# Mutations in a minibinder against bacterial lumazine synthase

A phenylalanine on a surface loop marked one side of this site on bacterial 6,7-dimethyl-8-ribityllumazine synthase, an enzyme of riboflavin biosynthesis. Nearby helices presented leucine, methionine and isoleucine side chains, bordered by polar residues. All structures and outcomes here were computed, not measured in an assay.

Target sequence: MSKSLKIAIVASRFNDLLVEKLIQSSIDTLKENNCSEESIDIFRVSGAFELPLIAKKVGESRKYDGIIALGAVIRGATPHFDYICAETTAGISRVSIDLGIPIGFGVLTCDTMNQAIERSGDGSGNKGVEATLATLEMIKTIESL

Starting binder, 79 residues: NEREMEKVVKKLQKLLKTQSEEAYLDLAKAIAKLTGMAEEEAKSIVDGLLYLYNVKKETEEEVVEFAVSTVKDHLRGYH

Here is the predicted structure of the unmutated complex.
Amino acid sequence: MSKSLKIAIVASRFNDLLVEKLIQSSIDTLKENNCSEESIDIFRVSGAFELPLIAKKVGESRKYDGIIALGAVIRGATPHFDYICAETTAGISRVSIDLGIPIGFGVLTCDTMNQAIERSGDGSGNKGVEATLATLEMIKTIESL
Amino acid sequence: NEREMEKVVKKLQKLLKTQSEEAYLDLAKAIAKLTGMAEEEAKSIVDGLLYLYNVKKETEEEVVEFAVSTVKDHLRGYH
């Protein structure tokens, strides 16, 4: 038995019913991989734009082995979608590199609501599942260095 | 906006029962009117509600909850 990991989930509220499905899927995946529910902390912010900052603050605490960023952004009528997706992705990547902490990217960036529903649904295609497994793999890889 | 939300819910319930193009367009216009979004964006939301109901087999109550949550997000200006 390896030691229990401490994991933070940072999750936006917009499209909350989809994001709640991502959160639950991430928690279930963590529990299947020897992370107790007591080792998982959840932080909520209003939208995907706020995810990089909360990830930075959470990572700076040095309390966590990894962070899982969850959210849902669906393309609307304006280029707002492109700006939010680009800033969220780049910001989370910068925080991960600057702090040297794995951050799983589970932010849905979808052209349609149907796509978002499918990627937050049951099964392994769920973006929360994917981001969680990627985070756990990165933690293991880093530990082996 | 509470009264307009009740109209959206009633129009959604009619769409789920009838599955007609008329009810579809009527709901999309009501969402667009309430939120200020473009009708094409409202149609994308309605497409998702129908997908939940017809493909994912969610209950009317679950689809209504999803619709109300989604419309409220757009009224609050979260993004």
């Amino acid at each position: 038995m390896s030691k229990s990991l401490k994991i933070a989930i940072v999750a936006s509220r917009f499209n909350d019913l989809l994001v709640e499905k991502l959160i639950q899927s991430s928690i279930d995946t963590l529990k299947e991989n020897n992370c107790s529910e007591e080792s998982i902390d959840i932080f909520r912010v209003s939208g995907a734009f706020e995810l990089p900052l909360i990830a930075k603050k959470v990572g700076e605490s040095r309390k966590y082995d990894g962070i899982i960023a969850l959210g849902a952004v669906i393309r609307g009528a304006t280029p707002h979608f492109d700006y939010i997706c680009a800033e969220t992705t780049a910001g989370i990547s910068r925080v991960s590199i600057d702090l040297g902490i794995p951050i799983g990217f589970g932010v849905l960036t979808c052209d349609t609501m149907n796509q978002a529903i499918e990627r937050s649904g049951d099964g392994s295609g769920n973006k929360g599942v994917e981001a969680t497994l990627a985070t756990l793999e990165m933690i293991k890889t880093i530990e082996s260095l | 906006n509470e009264r307009e939300m009740e109209k959206v819910v009633k129009k959604l319930q009619k769409l789920l029962k009838t599955q007609s193009e008329e009810a579809y367009l009527d709901l999309a216009k009501a969402i667009a009117k309430l939120t200020g979004m473009a009708e094409e964006e409202a149609k994308s939301i309605v497409d998702g509600l129908l997908y939940l109901y017809n493909v994912k087999k969610e209950t009317e109550e679950e689809v209504v909850e999803f619709a109300v949550s989604t419309v409220k997000d757009h009224l609050r200006g979260y993004h």

The binder met the site through helices 3 and 4. Each mutant was made from, and compared with, the best design so far, termed the reference.

## Asp73Gly

Predicted binding after Asp73Gly was much weaker. On binder helix 4, Asp73 had rested against target Phe14 and hydrogen-bonded to the Asn15 backbone. The mutant could not be placed reliably on the target. Glycine removed the side chain and may also have loosened the helix.

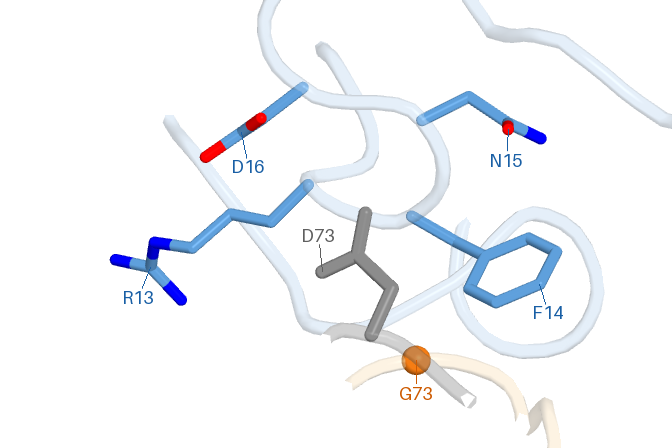
Asp73Gly near target Arg13, Phe14, Asn15 and Asp16, with the old side chain gray, the new residue orange and the target blue. These views use one predicted model apiece and draw its polar contacts as dashes; only those that persist from model to model count as bonds in the text.

## Leu52His

Given Leu52His, modelled binding dropped sharply. Leu52, on binder helix 3, had lain against target Ile117, and the mutant had no well-defined binding position. The polar imidazole was probably a poor partner for that aliphatic side chain.

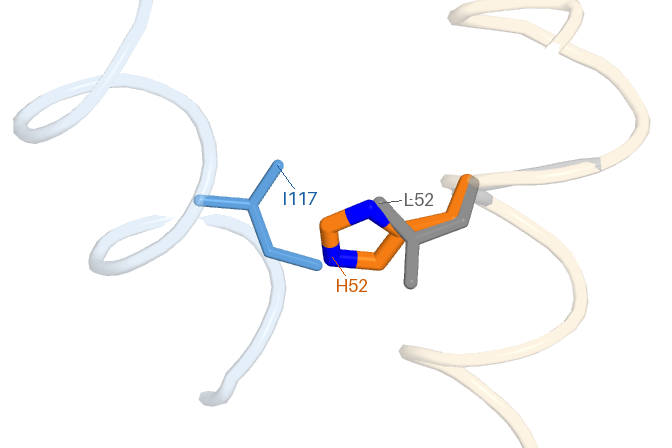
Leu52His, overlaid on the reference pose, beside target Ile117.

## Glu41Lys and Leu52Phe

After Glu41Lys and Leu52Phe, both on helix 3, the binder showed a large loss in predicted affinity. Glu41 had contacted target Gly76, and Leu52 target Ile117, but no dependable arrangement emerged for the mutant. The charge reversal, the bulkier ring or both could have been responsible.

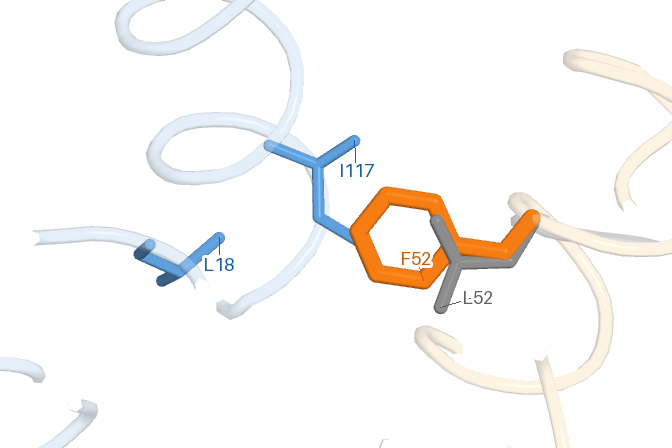
Leu52Phe, overlaid on the reference pose, with target Leu18 and Ile117.

## Ser44Asp

In the model, Ser44Asp left the binder much better at binding the target. Ser44, on helix 3, had only grazed target Met113. Aspartate settled against target Thr112 and Met113 and hydrogen-bonded to the Met113 backbone. That residue begins a helix, where exposed amide groups would plausibly welcome a carboxylate. Binder His79 also gained a main-chain hydrogen bond with target Ala48. This mutant became the reference.

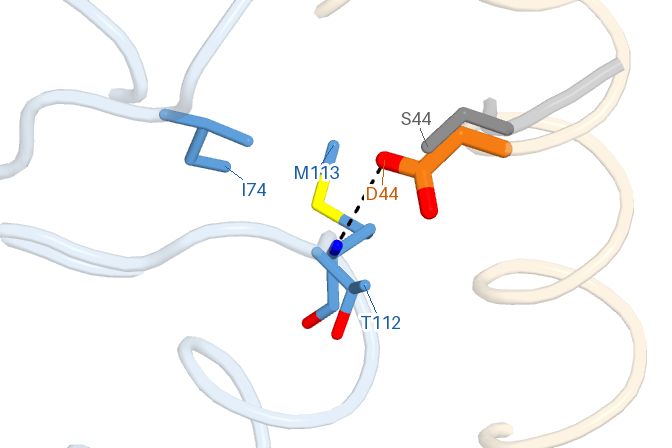
Ser44Asp with target Ile74, Thr112 and Met113.

## Glu41Leu and Phe66Leu

Carrying Glu41Leu and Phe66Leu, the binder was severely impaired in predicted binding. Leu41 still met target Gly76. On helix 4, however, Phe66 had spanned target Leu17, Leu18 and Met113, whereas Leu66 reached only Leu17. Binder Tyr51 also lost its packing against target Glu118, binder Glu58 its salt bridge to Lys21, and binder His79 its bond to Ala48. Poorer coverage of the hydrophobic patch was a likely contributor, although the mutations were not separated.

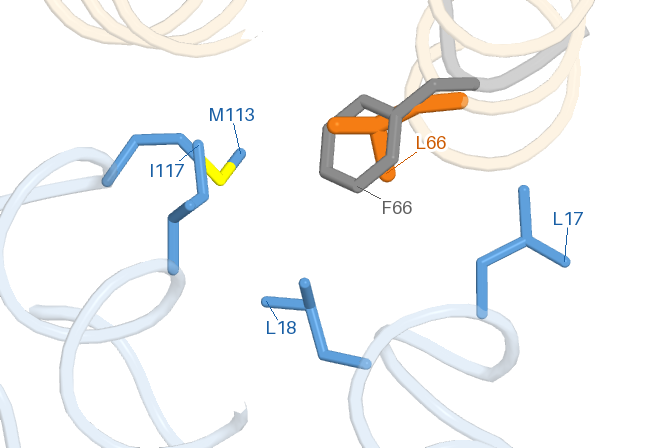
Phe66Leu with target Leu17, Leu18, Met113 and Ile117.

## Ala38Gly

For Ala38Gly, computed affinity was essentially flat. Ala38, in a binder loop, had merely brushed target Ala77, and glycine made no persistent contact. The methyl group apparently contributed little, and the mutation was not kept.

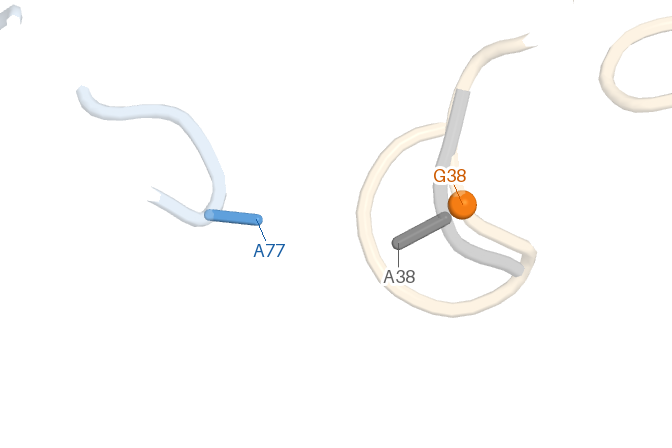
Ala38Gly near target Ala77.

## Asp44Leu

Binding after Asp44Leu was predicted to be far weaker. The mutant found no reliable position on the target. Leucine resembles aspartate in shape but cannot accept a side-chain hydrogen bond from the target Met113 backbone, suggesting that filling the space beside Thr112 was not enough.

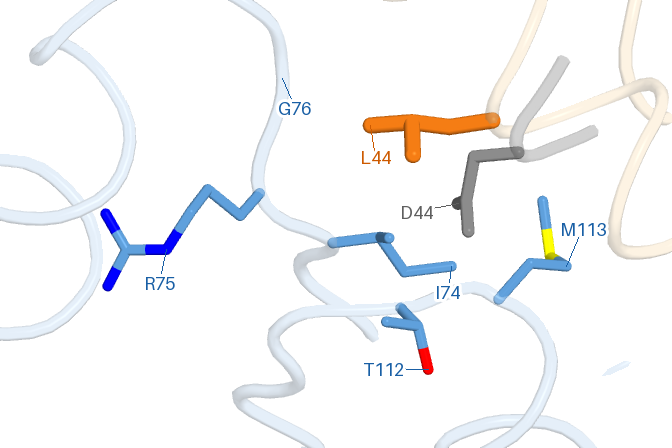
Asp44Leu with target Ile74, Arg75, Gly76, Thr112 and Met113.

## Tyr51Leu

Given Tyr51Leu, modelled binding stayed about level. Tyr51, on binder helix 3, had contacted target Asn114, Ile117 and Glu118, hydrogen-bonding to the last. Leucine retained Asn114 and Ile117, while binder Phe66 gained contact with Ile117. The hydrogen bond seemed either dispensable or offset by the new packing. The reference kept tyrosine.

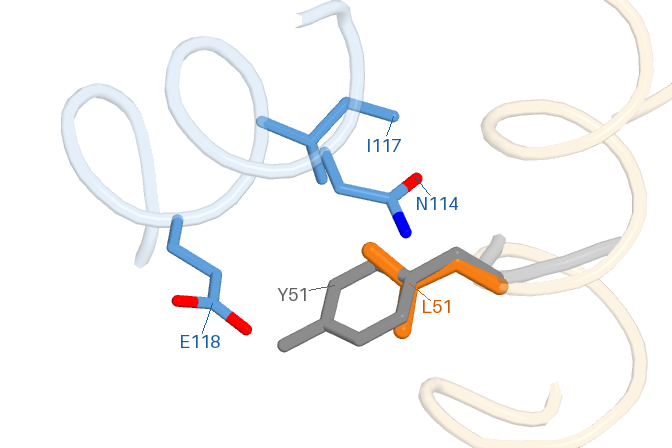
Tyr51Leu with target Asn114, Ile117 and Glu118.

## His79Gln

After His79Gln, the binder showed a gain in predicted affinity. Its C-terminal histidine had touched and hydrogen-bonded to target His80, besides making the main-chain bond with Ala48. Glutamine instead lay against target Phe14 and Val73 and hydrogen-bonded to the Ile74 backbone. Its flexible amide may have suited this mix of nonpolar side chains and available backbone. The mutant, which retained Asp44, became the reference.

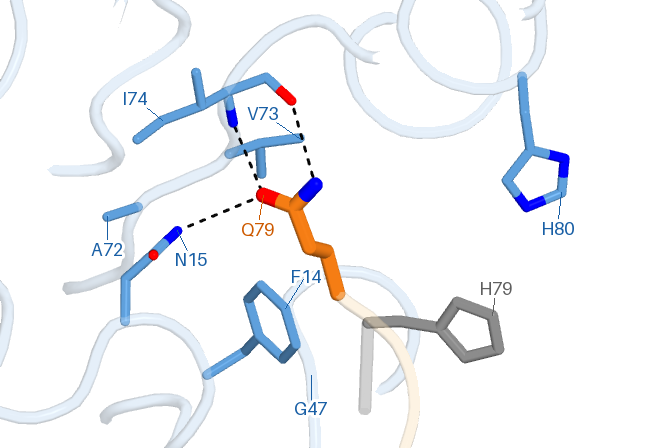
His79Gln among target residues including Phe14, Val73, Ile74 and His80.

## Ser69Val

In the model, Ser69Val left the binder worse at binding. Both residues at this helix 4 position contacted target Leu17, so the contacts did not explain the loss. Valine's β-branched shape may have fitted the helix less well.

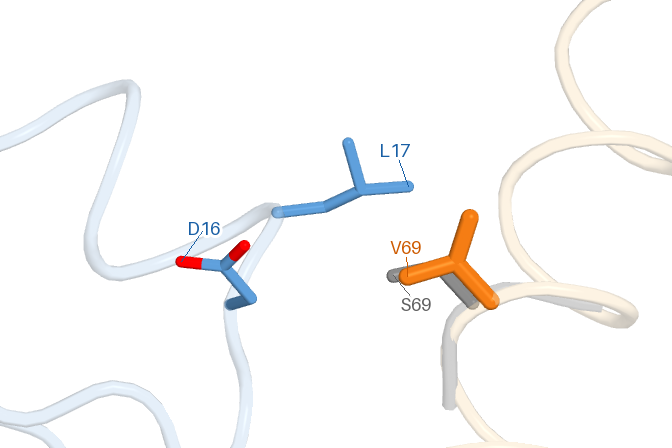
Ser69Val with target Asp16 and Leu17.

## Asp44Gln

Carrying Asp44Gln, the binder was impaired in predicted binding. Aspartate had pressed against target Thr112 and bonded to the Met113 backbone, whereas glutamine only skimmed Asp111, Thr112 and Met113. Polarity alone seemed insufficient, as the longer, neutral side chain did not reproduce the bond.

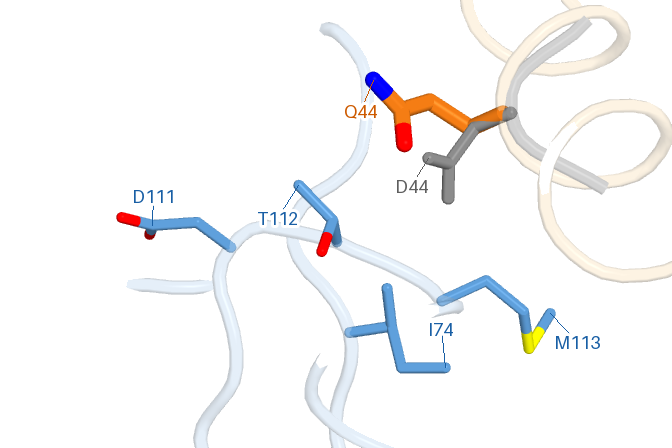
Asp44Gln with target Ile74, Asp111, Thr112 and Met113.

## Thr70Ser

For Thr70Ser, computed affinity went down. On binder helix 4, both threonine and serine made only glancing contact with target Met113, leaving the result unexplained. The missing methyl group might have supported local packing.

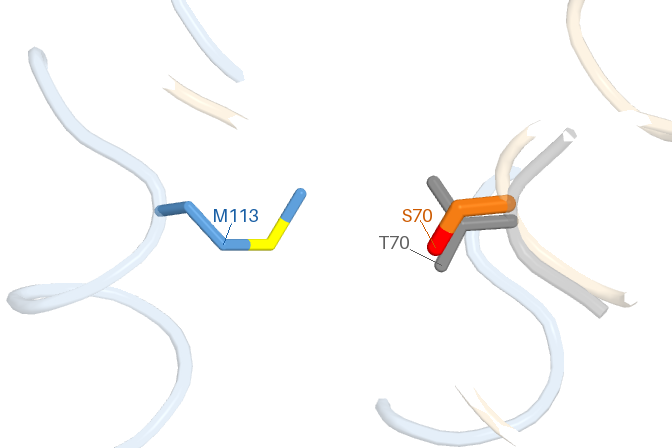
Thr70Ser near target Met113.

## Lys56Arg and Phe66Gly

Predicted binding after Lys56Arg and Phe66Gly was weaker. Arginine preserved the salt bridge from binder helix 3 to target Glu118. Gly66 scarcely reached target Leu17 and gave up Leu18 and Met113, and binder Ser69 also lost its packing against Leu17. Removal of the ring was the more plausible cause, but neither mutation was tested alone.

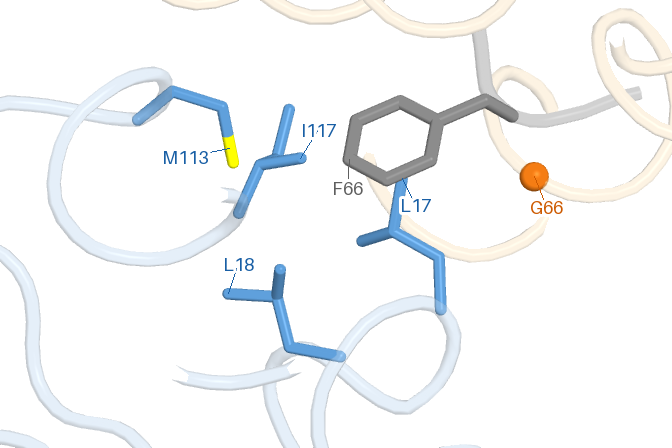
Phe66Gly with target Leu17, Leu18, Met113 and Ile117.

## Asp73Asn

Given Asp73Asn, modelled binding fell steeply. In the reference, binder Asp73 lay against target Phe14 and hydrogen-bonded to the backbone of Asn15 and Asp16. Like the glycine mutant, this one could not be positioned with confidence. Because asparagine nearly matches aspartate in size, the loop probably favored the charged carboxylate itself.

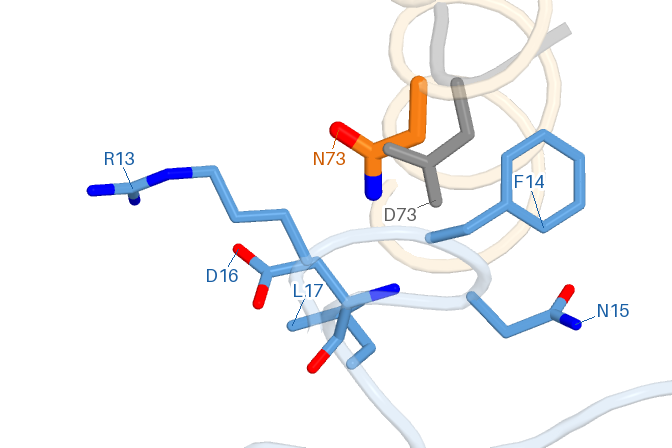
Asp73Asn, overlaid on the reference pose, with target Arg13 through Leu17.

## Tyr51Leu and Val55Thr

After Tyr51Leu and Val55Thr, the binder showed higher predicted affinity than the reference. Leu51 again kept target Asn114 and Ile117 while relinquishing Glu118. Position 55, also on binder helix 3, had no lasting target contact with either side chain, so the contacts did not account for the gain. Tyr51Leu alone had been neutral, which hinted at a role for Thr55, but that comparison preceded His79Gln. Both mutations were carried forward.

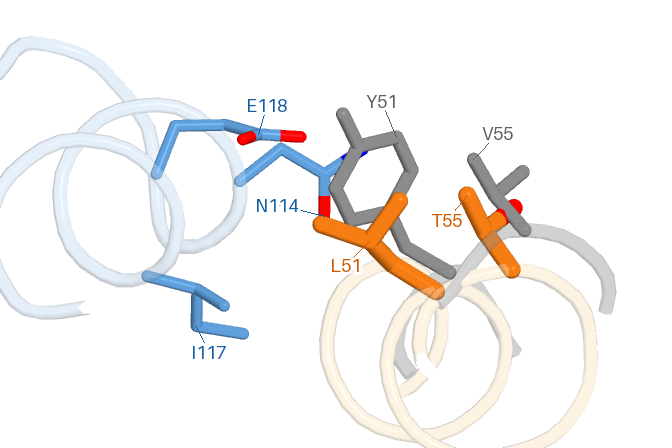
Tyr51Leu and Val55Thr with target Asn114, Ile117 and Glu118.

## Asp44Ala

In the model, Asp44Ala left the binder much worse at binding. Alanine lost the packing against target Thr112 and the backbone bond to Met113, which it now only grazed. Binder Tyr78 gained contacts with target Ser46 and Glu50, evidently without compensating. As with leucine and glutamine, the missing carboxylate was the likely reason.

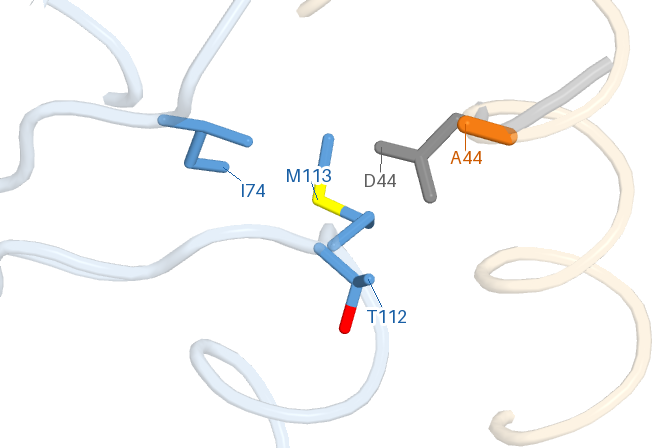
Asp44Ala with target Ile74, Thr112 and Met113.

## Final design and preferences of the site

The best design combined Ser44Asp, Tyr51Leu, Val55Thr and His79Gln. It was predicted to bind far better than the starting binder, with a confidently modelled interface.

Final sequence: NEREMEKVVKKLQKLLKTQSEEAYLDLAKAIAKLTGMAEEEAKDIVDGLLLLYNTKKETEEEVVEFAVSTVKDHLRGYQ

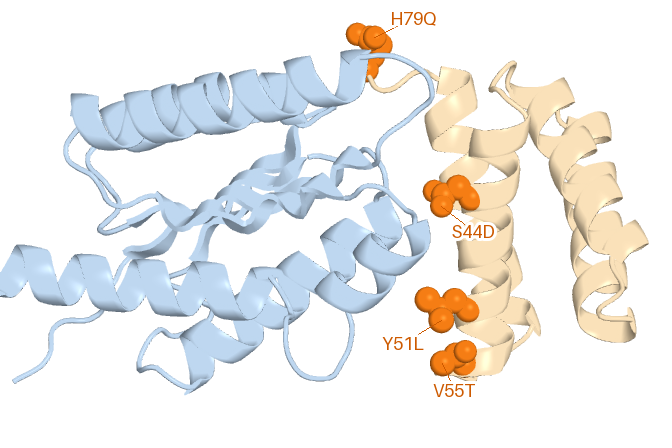
The final complex, with the target pale blue, the binder pale orange and side chains that differ from the start as orange spheres.

The predictions favored short carboxylates facing the target backbone: binder Asp44 at target Met113, and binder Asp73 at target Asn15, beside Phe14. Every replacement tried at either position, including the amides, lowered predicted binding.

The favored designs covered the target's hydrophobic patch of Leu17, Leu18, Met113 and Ile117 with aromatic Phe66 and aliphatic Leu52. Binder position 51 accepted tyrosine or leucine, with leucine favored when paired with Thr55. Glutamine was preferred to histidine at binder position 79, although its contacts were not evident in the final complex. Around the rim, binder Glu41 bonded to the target Ala77 backbone, and binder Lys56 and Glu58 paired with target Glu118 and Lys21, though their individual contributions were not isolated.

Besides replacing either aspartate, the predictions argued against histidine at binder position 52, valine at 69 and serine at 70. On the evidence of double mutants only, they also disfavored shrinking Phe66, enlarging Leu52 or replacing Glu41.